# Meeting Tyr79: designing an antibody for a compact, acidic target

One tyrosine gives this binding site its character. It lies on a strand near the end of the target chain, and in the starting model it is touched by both chains of the antibody. Around it are other aromatic residues and a scatter of acidic ones. The target is the DUF7683 domain-containing protein from Emticicia, and the binder is an antibody Fv, made of a heavy chain (VH) and a light chain (VL).

Target sequence: MEEVQRIIAYYNKESEDLVGEYPINLSLDILNTIFVPSPEDDIHLYFVYEIKENQATVLKKYTNIEFDFSNYSYFLECYNVSS

Starting design, VH then VL: VH: QVQLQESGAELVRPGASVKLSCKASGYTSTSRGGNWVKQRPGQGLEWIGNIYLVTGITNYNQKFKDKATLTVDKSSNTAYIQLSSPTSEDSAVYYCTRLGLRGMYWGQGTTLTVSA VL: DIQLTQSPALMSASPGEKVTMTCSASSSVFRLYWYQQKPRSSPKPWIYLARNRASGVPARFSGSGSGTSYSLTISSMEAEDAATYYCQQDDLYAATFGGGTKLELK

Backbone model:
């Protein structure tokens, strides 16, 4: 497994500009209860995953993020920090 | 979509001060959104660095660390690149970019020509 | 520092031919993009997140790959596809571009 930094990034729905990001430090075990790997072999959740209201409901238990889906789209993103 | 308007083409003498600008309209990114990219005639794209538009924190490609200085004016939503001691090797198109949902959004490019 | 190596640097194809070009990373990358650039124009977003076509990109273009190995494929070459294609990744601190693949009409 690569050494990674995971974030929740959010984008303006109209402009698609990156607005901001929240570093998160959740275990893969927790994240796998929230997100389904897509493609199925992305078992480490390295790809980008959209966070909708149902994912946000669970994520609120572990983060202080105030989701505003009327204005923003939210994504779980992963950065390789090994090098 | 954010729209990026870069300053006009420049012709300068070696060593003359050079500062290019990039004004964004629309929603402004608050993190790693501002990048600068160099392209010499007939050559590939080189990432120069980025600037966190709110904090002003910068990261540079090591190749450009002593050449380029990135700044931002938050009140005018304008990013700048300043090139120290320009030489003919600095003659290129300079693009400003912003990180978006679908990759980078590109300005139109500014052609810099450093006379011999 | 992640290095992106594109192959081939230069290629040509006749109309109707299948075209495949590659982008190899020195270590695993998680966000990979492709841009199309024609002379005297800014690069255009072409493929985002390895496999998604940007708006207006013809269906004959596809992207694939993961980890250190990525490709862009044109199922059937058209004259308008002649351009230079760049791959790009971003990590927490920096972005990296490949050296480009120049695709010419044969």
């Amino acid at each position: 497994m690569e050494e990674v930094q995971r974030i929740i990034a959010y984008y303006n729905k109209e402009s698609e500009d990156l607005v901001g990001e929240y570093p998160i430090n959740l275990s893969l075990d927790i994240l796998n209860t929230i997100f389904v790997p897509s493609p199925e072999d992305d078992i480490h959740l390295y790809f980008v995953y959209e966070i909708k209201e149902n994912q946000a409901t669970v994520l609120k238990k572990y983060t202080n993020i105030e989701f505003d889906f009327s204005n923003y789209s939210y994504f779980l993103e992963c950065y390789n920090v090994s090098s | 979509q954010v729209q990026l308007q870069e300053s006009g083409a420049e012709l300068v003498r070696p060593g003359a001060s050079v500062k290019l600008s990039c004004k964004a309209s629309g929603y402004t990114s608050t993190s790693r959104g501002g990048n600068w990219v160099k392209q010499r005639p007939g050559q590939g794209l080189e990432w120069i660095g980025n600037i966190y538009l709110v904090t002003g924190i910068t990261n540079y490609n090591q190749k450009f660390k002593d050449k380029a200085t990135l700044t931002v004016d938050k009140s005018s939503n304008t990013a700048y690149i300043q090139l120290s001691s320009p030489t003919s090797e600095d003659s290129a198109v300079y693009y400003c970019t912003r990180l978006g949902l679908r990759g980078m959004y590109w300005g139109q490019g500014t052609t810099l020509t450093v006379s011999a | 520092d992640i290095q992106l190596t594109q192959s081939p640097a230069l290629m040509s194809a006749s109309p109707g031919e299948k075209v495949t070009m590659t982008c190899s990373a020195s270590s695993s990358v998680f966000r990979l993009y492709w841009y199309q650039q024609k002379p005297r124009s800014s690069p255009k977003p072409w493929i985002y997140l390895a496999r998604n076509r940007a708006s207006g990109v013809p269906a004959r273009f596809s992207g694939s790959g993961s980890g250190t190995s990525y490709s862009l494929t044109i199922s059937s070459m058209e004259a308008e596809d002649a351009a230079t294609y760049y791959c790009q990744q971003d990590d927490l601190y920096a972005a990296t571009f490949g050296g480009g693949t120049k695709l010419e009409l044969k």

Residues are numbered sequentially along each chain, not by an antibody scheme. The structures are computed, and so are the outcomes: each change in binding is a structure prediction model's score for that variant's interface, not a laboratory measurement.

The tyrosine is target Tyr79. In the starting model, VH Arg32 hydrogen-bonds to it, while VL Phe30, Arg31 and Leu92 pack against it. VH Arg32 also forms a salt bridge with target Glu21, and VH Arg102 forms one with Glu16. VH Leu101 reaches Tyr11 and Phe75. Each round below changed the current lead, beginning with this design.

## Round 1: VH G100Y

The mutation G100Y put a tyrosine in the third heavy-chain loop. It scored far below the starting design, which stayed the lead. Gly100 had made only light contact with target Tyr11, Glu16, Asp17 and Leu18. Tyr100 settled against Leu18, and the whole binder shifted into a different pose. The likely reason is size: a bulky ring may not fit where glycine had been.

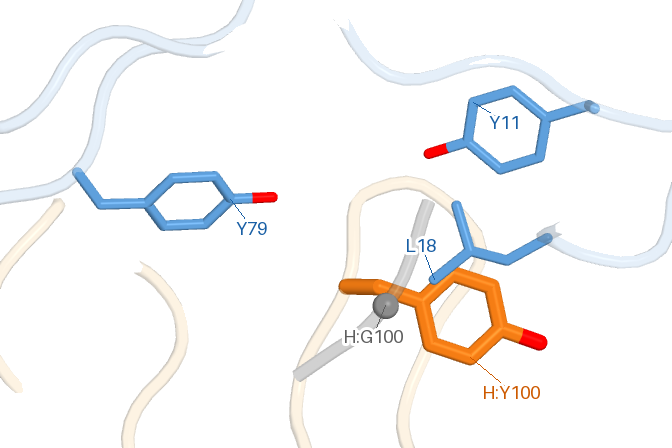
VH G100Y, with the old side chain in gray, the new one in orange and target residues Tyr11, Leu18 and Tyr79 in blue. Dashes in these pictures mark polar contacts in a single prediction; the discussion ignores those that don't recur across predictions.

## Round 2: VL S28V and L49R

This round paired S28V, in the first light-chain loop, with L49R, in the second. Predicted binding was unchanged, and neither mutation was kept. Val28 lost the side chain's hydrogen bond to target Glu2 but kept the one from its own backbone to Asn80. Arg49 still packed against Val48 and added a salt bridge with Glu77 and a hydrogen bond to Tyr11. The new polar contacts perhaps only offset what was lost.

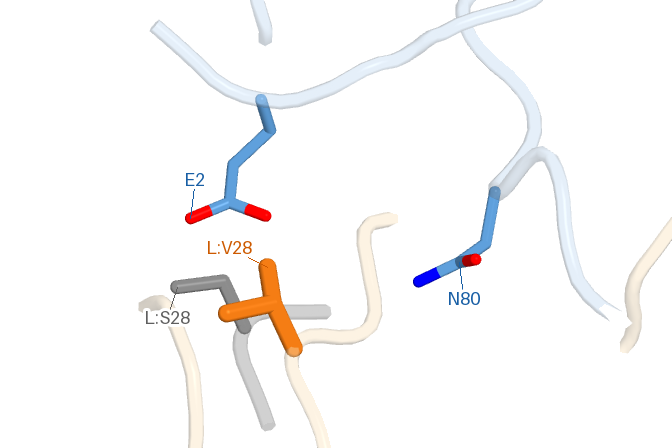
VL S28V beside target residues Glu2 and Asn80.

## Round 3: VH G100T

Here the same glycine became threonine. G100T scored above the starting design and became the current lead. Thr100 packed against target Glu16 and Asp17, which glycine had only brushed, and neighboring VH Arg98 now packed on Asp17 as well. A small polar side chain probably suits this acidic loop better than a large ring does.

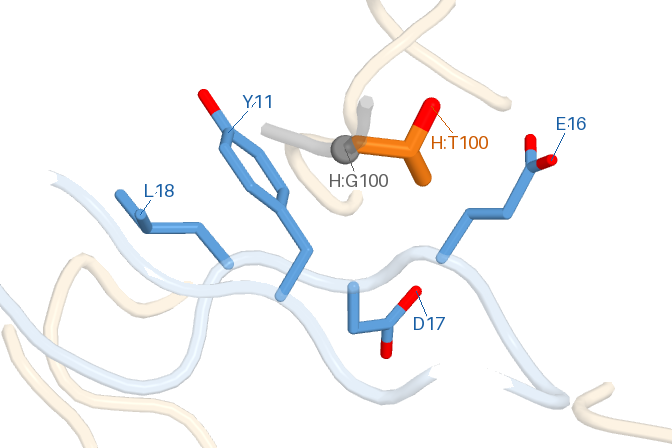
VH G100T beside target residues Tyr11, Glu16, Asp17 and Leu18.

## Round 4: VH R32S and R102G

Two heavy-chain arginines were replaced, by R32S in the first loop and R102G in the third. The pair scored far below the current lead, so Thr100 went forward without them. Arg32 had held target Glu21 through a salt bridge and Tyr79 through a hydrogen bond; Ser32 only grazed Leu18. Arg102 had been bridged to Glu16, and Gly102 reached nothing steadily. Losing two positive charges opposite acidic residues is the probable cause, though the pair can't be split.

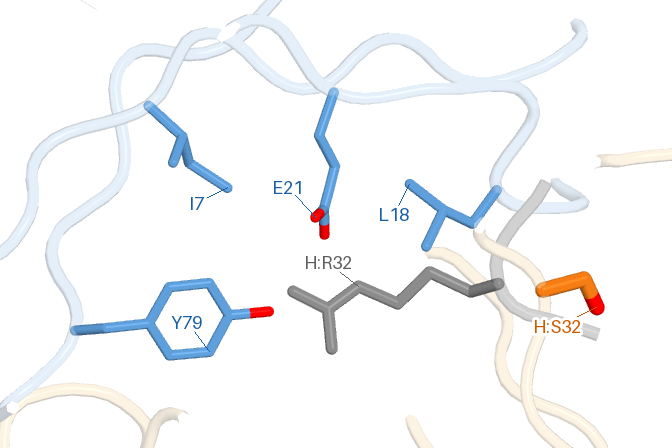
VH R32S near target residues Ile7, Leu18, Glu21 and Tyr79.

## Round 5: VH R98V and L101A, VL F30E and R31I

Four mutations came together: R98V and L101A in the third heavy-chain loop, F30E and R31I in the first light-chain loop. Predicted binding was greatly reduced, and the lead stood. Arg98 had formed a salt bridge with target Asp17, and Val98 touched nothing steadily. Phe30 had covered Glu2, Val4, Tyr46, Cys78, Tyr79 and Asn80, whereas Glu30 lay against Ser38, Pro39 and Phe47. Ala101 still packed on Tyr11 and Phe75, and Ile31 sat on Phe47 and Val48, but the pose had moved. Removing positive charge from an acidic site may have contributed; no single mutation can be blamed.

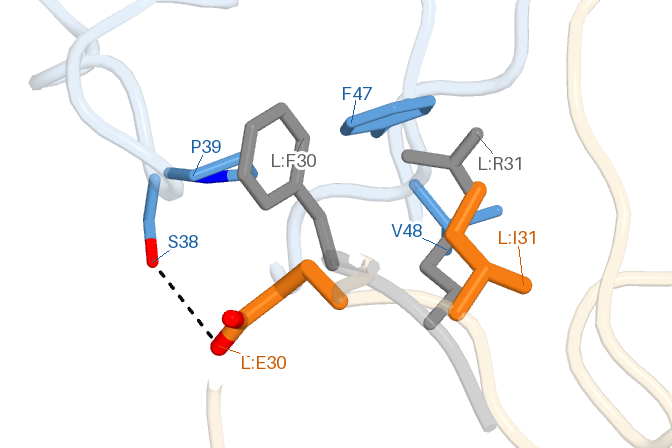
VL F30E and R31I near target residues Ser38, Pro39, Phe47 and Val48.

## Round 6: VH L101V and VL L92T

L101V trimmed a side chain in the third heavy-chain loop, and L92T changed one in the third light-chain loop. Together they scored below the lead and were dropped. Val101 kept its packing on target Tyr11 and Phe75 and its backbone pairing with Glu16. Thr92 made only faint contact with Tyr79 and Asn80, where Leu92 had packed on Gln5 and Tyr79. Smaller side chains may simply have covered less, but the two effects weren't separated.

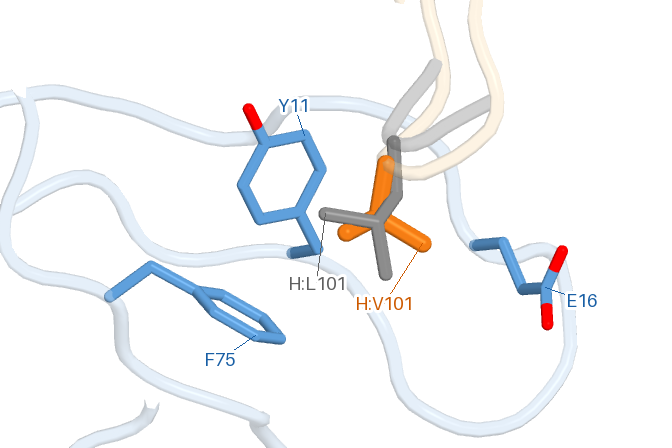
VH L101V beside target residues Tyr11, Glu16 and Phe75.

## Round 7: VL R31L and L92P

Both mutations were in the light chain, R31L in its first loop and L92P in its third. The result was reduced predicted binding, and the lead remained in place. Arg31 had packed on target Val48 and Tyr79, with its side chain hydrogen-bonded to the backbone of Cys78. Leu31 kept only Tyr79. Pro92 also kept Tyr79 but lost Gln5. Leucine can't replace arginine's polar contact, which may explain part of the drop.

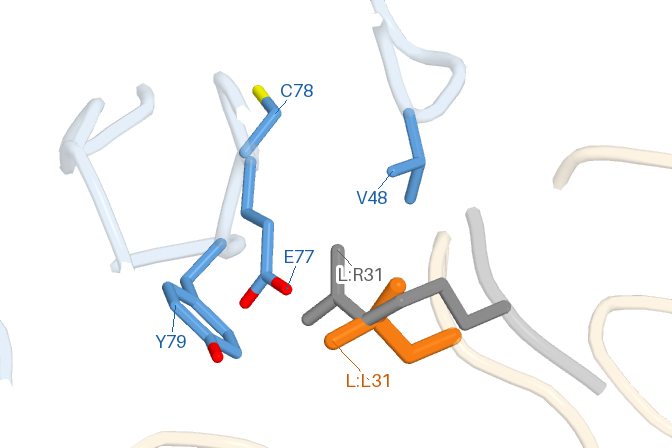
VL R31L beside target residues Val48, Glu77, Cys78 and Tyr79.

## Round 8: VH R32W and R98H, VL F30G and L92Y

This set joined R32W and R98H in the heavy chain to F30G and L92Y in the light chain. It scored far below the lead and was set aside. The model couldn't place the variant with confidence, so its new contacts can't be read. What was at stake is clearer: the salt bridges from Arg32 to target Glu21 and from Arg98 to Asp17, and the broad packing of Phe30 and Leu92 around Tyr79. Losing charge and aromatic surface together is a plausible cause.

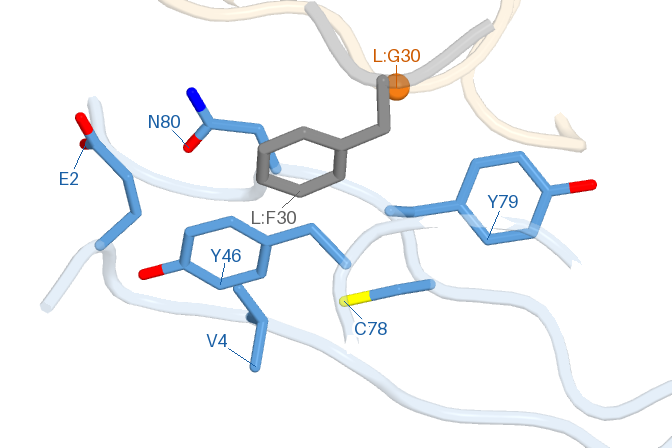
VL F30G, laid onto the earlier pose, near target residues Glu2, Val4, Tyr46, Cys78, Tyr79 and Asn80.

## Round 9: VH S31E and VL R31K

S31E changed the first heavy-chain loop, and R31K the first light-chain loop. The pair scored above the lead, and both joined Thr100 in the new one. VH Glu31 packed on target Val19 and Tyr72 and hydrogen-bonded to Tyr72. VL Lys31 gave up Arg31's hydrogen bond to the Cys78 backbone, but gained a salt bridge with Glu77 and a hydrogen bond to Tyr79. A positive charge beside Glu77 probably helps, though the gain belongs to the pair.

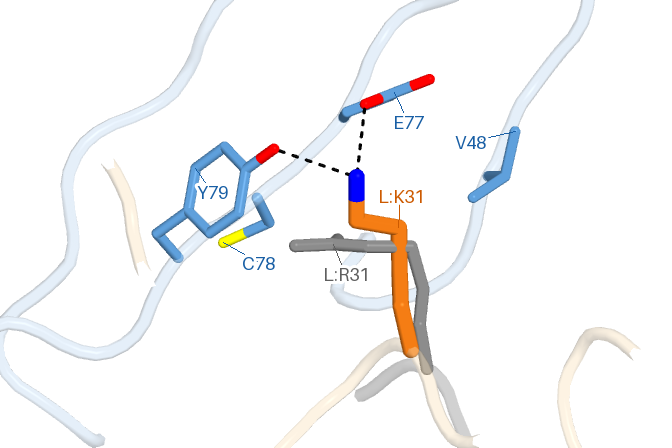
VL R31K beside target residues Val48, Glu77, Cys78 and Tyr79.

## Round 10: VH R32N, L99H and R102V, VL K31D

Three heavy-chain mutations, R32N, L99H and R102V, were joined by K31D in the light chain. Predicted binding was greatly reduced, and the lead didn't change. Again there was no trustworthy placement to inspect. The set gave up Arg102's salt bridge with target Glu16 and Lys31's with Glu77. Asp31 would also bring negative charge toward an acidic residue, a likely but unisolated penalty.

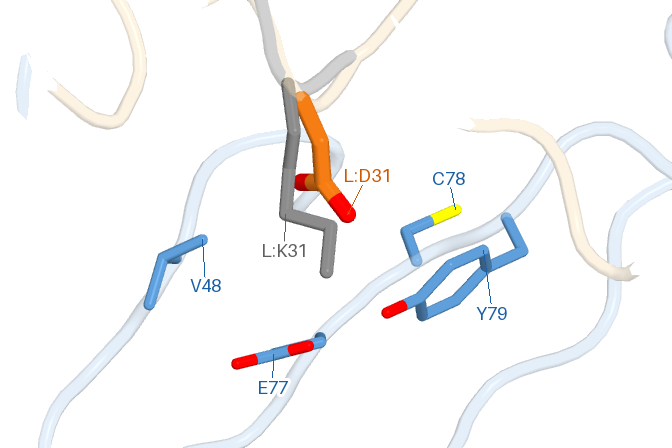
VL K31D near target residues Val48, Glu77, Cys78 and Tyr79.

## Round 11: VH Y27N

Y27N, at the start of the first heavy-chain loop, was tested alone. Predicted binding was unchanged, and Tyr27 stayed. Tyr27 had packed on target Ser15 and Asp17 and hydrogen-bonded to Asp17, while Asn27 just skimmed Asn12 and Ser15. The tyrosine's contacts apparently counted for little in the prediction.

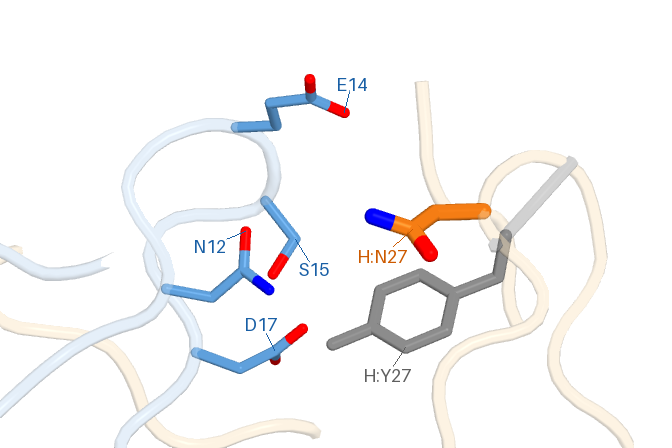
VH Y27N near target residues Asn12, Glu14, Ser15 and Asp17.

## Round 12: VH S29R and R102K, VL F30I and L49A

S29R and R102K altered the heavy chain, F30I and L49A the light. The group scored far below the lead, and none was kept. Lys102 preserved the salt bridge with target Glu16, Ala49 still packed on Val48, and residue 29 had no steady contact before or after. Ile30 held Tyr46, Cys78, Tyr79 and Asn80 but lost Glu2 and Val4. Isoleucine's smaller surface may be part of the story.

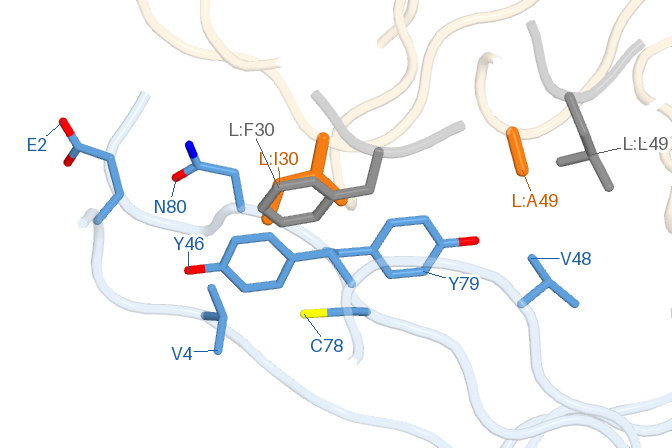
VL F30I and L49A near target residues Glu2, Val4, Tyr46, Val48, Cys78, Tyr79 and Asn80.

## Round 13: VH L99R, T100I and R102K, VL F30T

The heavy chain took L99R, T100I and R102K, and the light chain F30T. This combination also scored far below the lead, which stayed as it was. Arg99 gained a salt bridge with target Glu77 and hydrogen bonds to Tyr11 and Tyr79, and Lys102 kept its bridge to Glu16. Ile100 held Glu16 but lost Asp17. Thr30 kept only Cys78 from Phe30's wide footprint, a loss of aromatic surface that the new polar contacts perhaps couldn't repay.

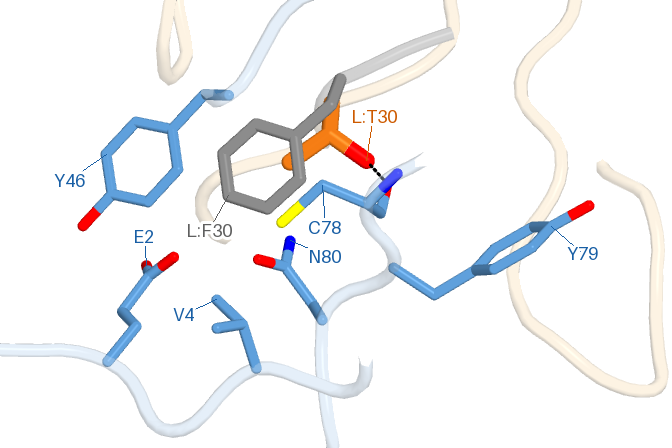
VL F30T near target residues Glu2, Val4, Tyr46, Cys78, Tyr79 and Asn80.

## Round 14: VH S29A and VL S28T

Two small changes, S29A in the heavy chain and S28T in the light, were made together. They scored below the lead and weren't carried forward. Thr28 kept every contact Ser28 had with target Glu2 and Asn80, and residue 29 again touched nothing steadily. VL Lys31 lost its packing on Val48 and Glu77, but the contacts don't show why these mutations would cause that.

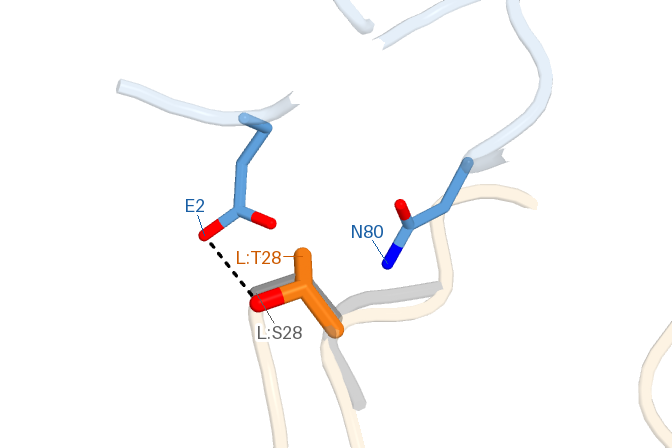
VL S28T beside target residues Glu2 and Asn80.

## Round 15: VL D90S

D90S replaced an acidic residue in the third light-chain loop. Predicted binding was unchanged, and Asp90 was retained. Both side chains made only marginal contact with target Tyr79, so this position probably has little influence.

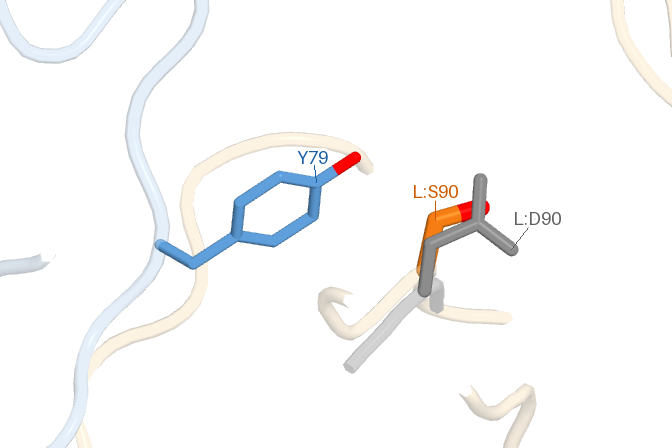
VL D90S near target residue Tyr79.

## Round 16: VH Y27W, Y52N and L99R, VL F30W

Three heavy-chain mutations, Y27W, Y52N and L99R, were combined with F30W in the light chain. The set scored above the lead, and all four were adopted. Trp30 kept all of Phe30's contacts and added target Phe47. Arg99 retained the backbone pairing and packing with Leu18, Asn52 let go of Leu18, and Trp27 touched Asp17 only lightly. Nearby VH Thr28 gained contacts with Asn12, Ser15 and Asp17. Tryptophan's larger aromatic surface may have helped, but the four weren't tested apart.

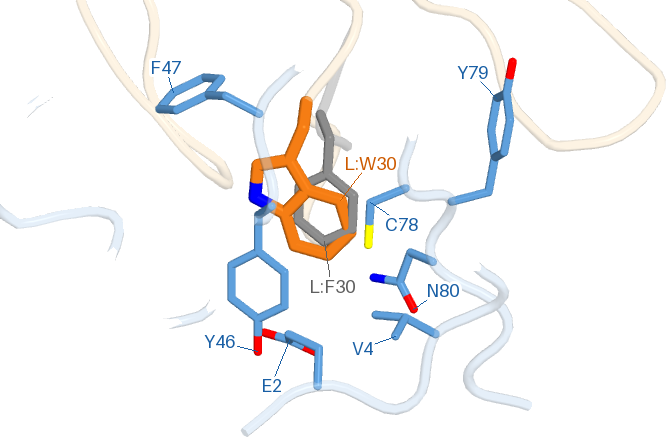
VL F30W near target residues Glu2, Val4, Tyr46, Phe47, Cys78, Tyr79 and Asn80.

## Round 17: VL R51K

R51K swapped one basic residue for another in the second light-chain loop. Predicted binding was unchanged, so Arg51 stayed. Its side chain had hydrogen-bonded to the backbone of target Ser38; Lys51 made no steady contact, while VL Leu92 picked up packing on Gln5. The Ser38 contact seems dispensable in the prediction.

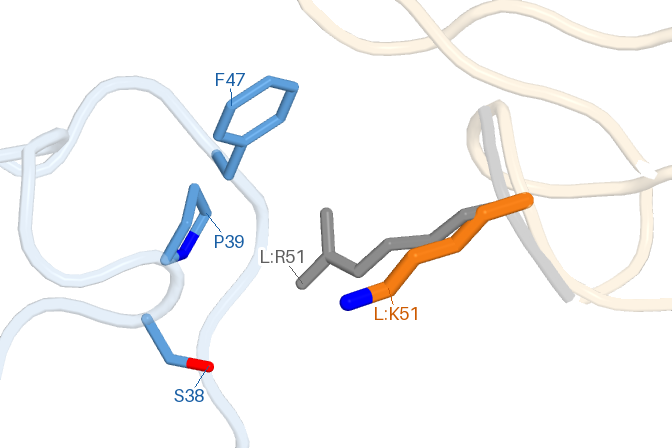
VL R51K near target residues Ser38, Pro39 and Phe47.

## The best design

The best design is the lead from round 16. It carries Y27W, S31E, Y52N, L99R and G100T in VH, and F30W and R31K in VL. It scores far above the starting design, with a confidently predicted interface.

Final design, VH then VL: VH: QVQLQESGAELVRPGASVKLSCKASGWTSTERGGNWVKQRPGQGLEWIGNINLVTGITNYNQKFKDKATLTVDKSSNTAYIQLSSPTSEDSAVYYCTRRTLRGMYWGQGTTLTVSA VL: DIQLTQSPALMSASPGEKVTMTCSASSSVWKLYWYQQKPRSSPKPWIYLARNRASGVPARFSGSGSGTSYSLTISSMEAEDAATYYCQQDDLYAATFGGGTKLELK

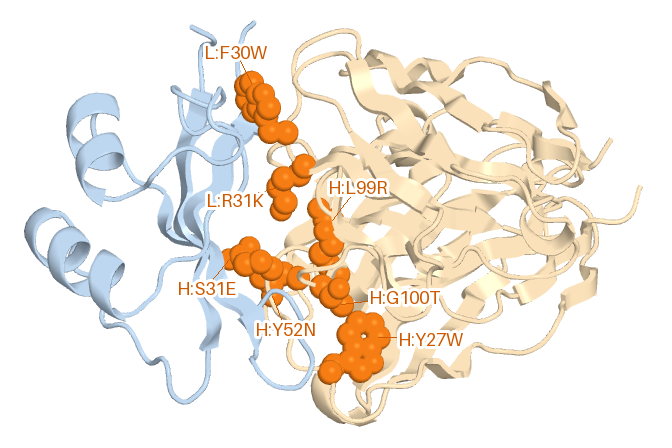
The whole final complex, with the target in pale blue, the binder in pale orange and the side chains that differ from the start as orange spheres.

## What this target wants from a binder

The predictions favor positive charge facing the target's acids. In the final model, VH Arg32 pairs with Glu21, Arg98 with Asp17, Arg102 with Glu16, and VL Lys31 with Glu77. Every set that removed a positive charge from one of these positions scored lower, though always alongside other mutations. Lysine at VH 102 kept its salt bridge, yet appeared only in losing groups, so arginine is the safer choice there.

They also favor a broad aromatic at VL 30, against Tyr79 and its neighbors. Glutamate, glycine, isoleucine and threonine all appeared there in sets that scored far lower, and tryptophan in one that scored higher. Leucine is the better-supported choice at VH 101 and VL 92, since every set that replaced either one lost ground.

VH 100 gives the cleanest lesson, because two mutations were tested there alone: small, polar threonine improved predicted binding, and bulky tyrosine sharply reduced it. VH 99 is less settled, as arginine appeared in both a losing and a winning set. VH 27, VL 51 and VL 90 each tolerated a single change, which makes them reasonable places to adjust other properties.

What to avoid, then, is stripping the arginines, shrinking the aromatic at VL 30, or crowding VH 100. Nor should contacts simply be counted: round 13 gained a salt bridge and still scored far lower.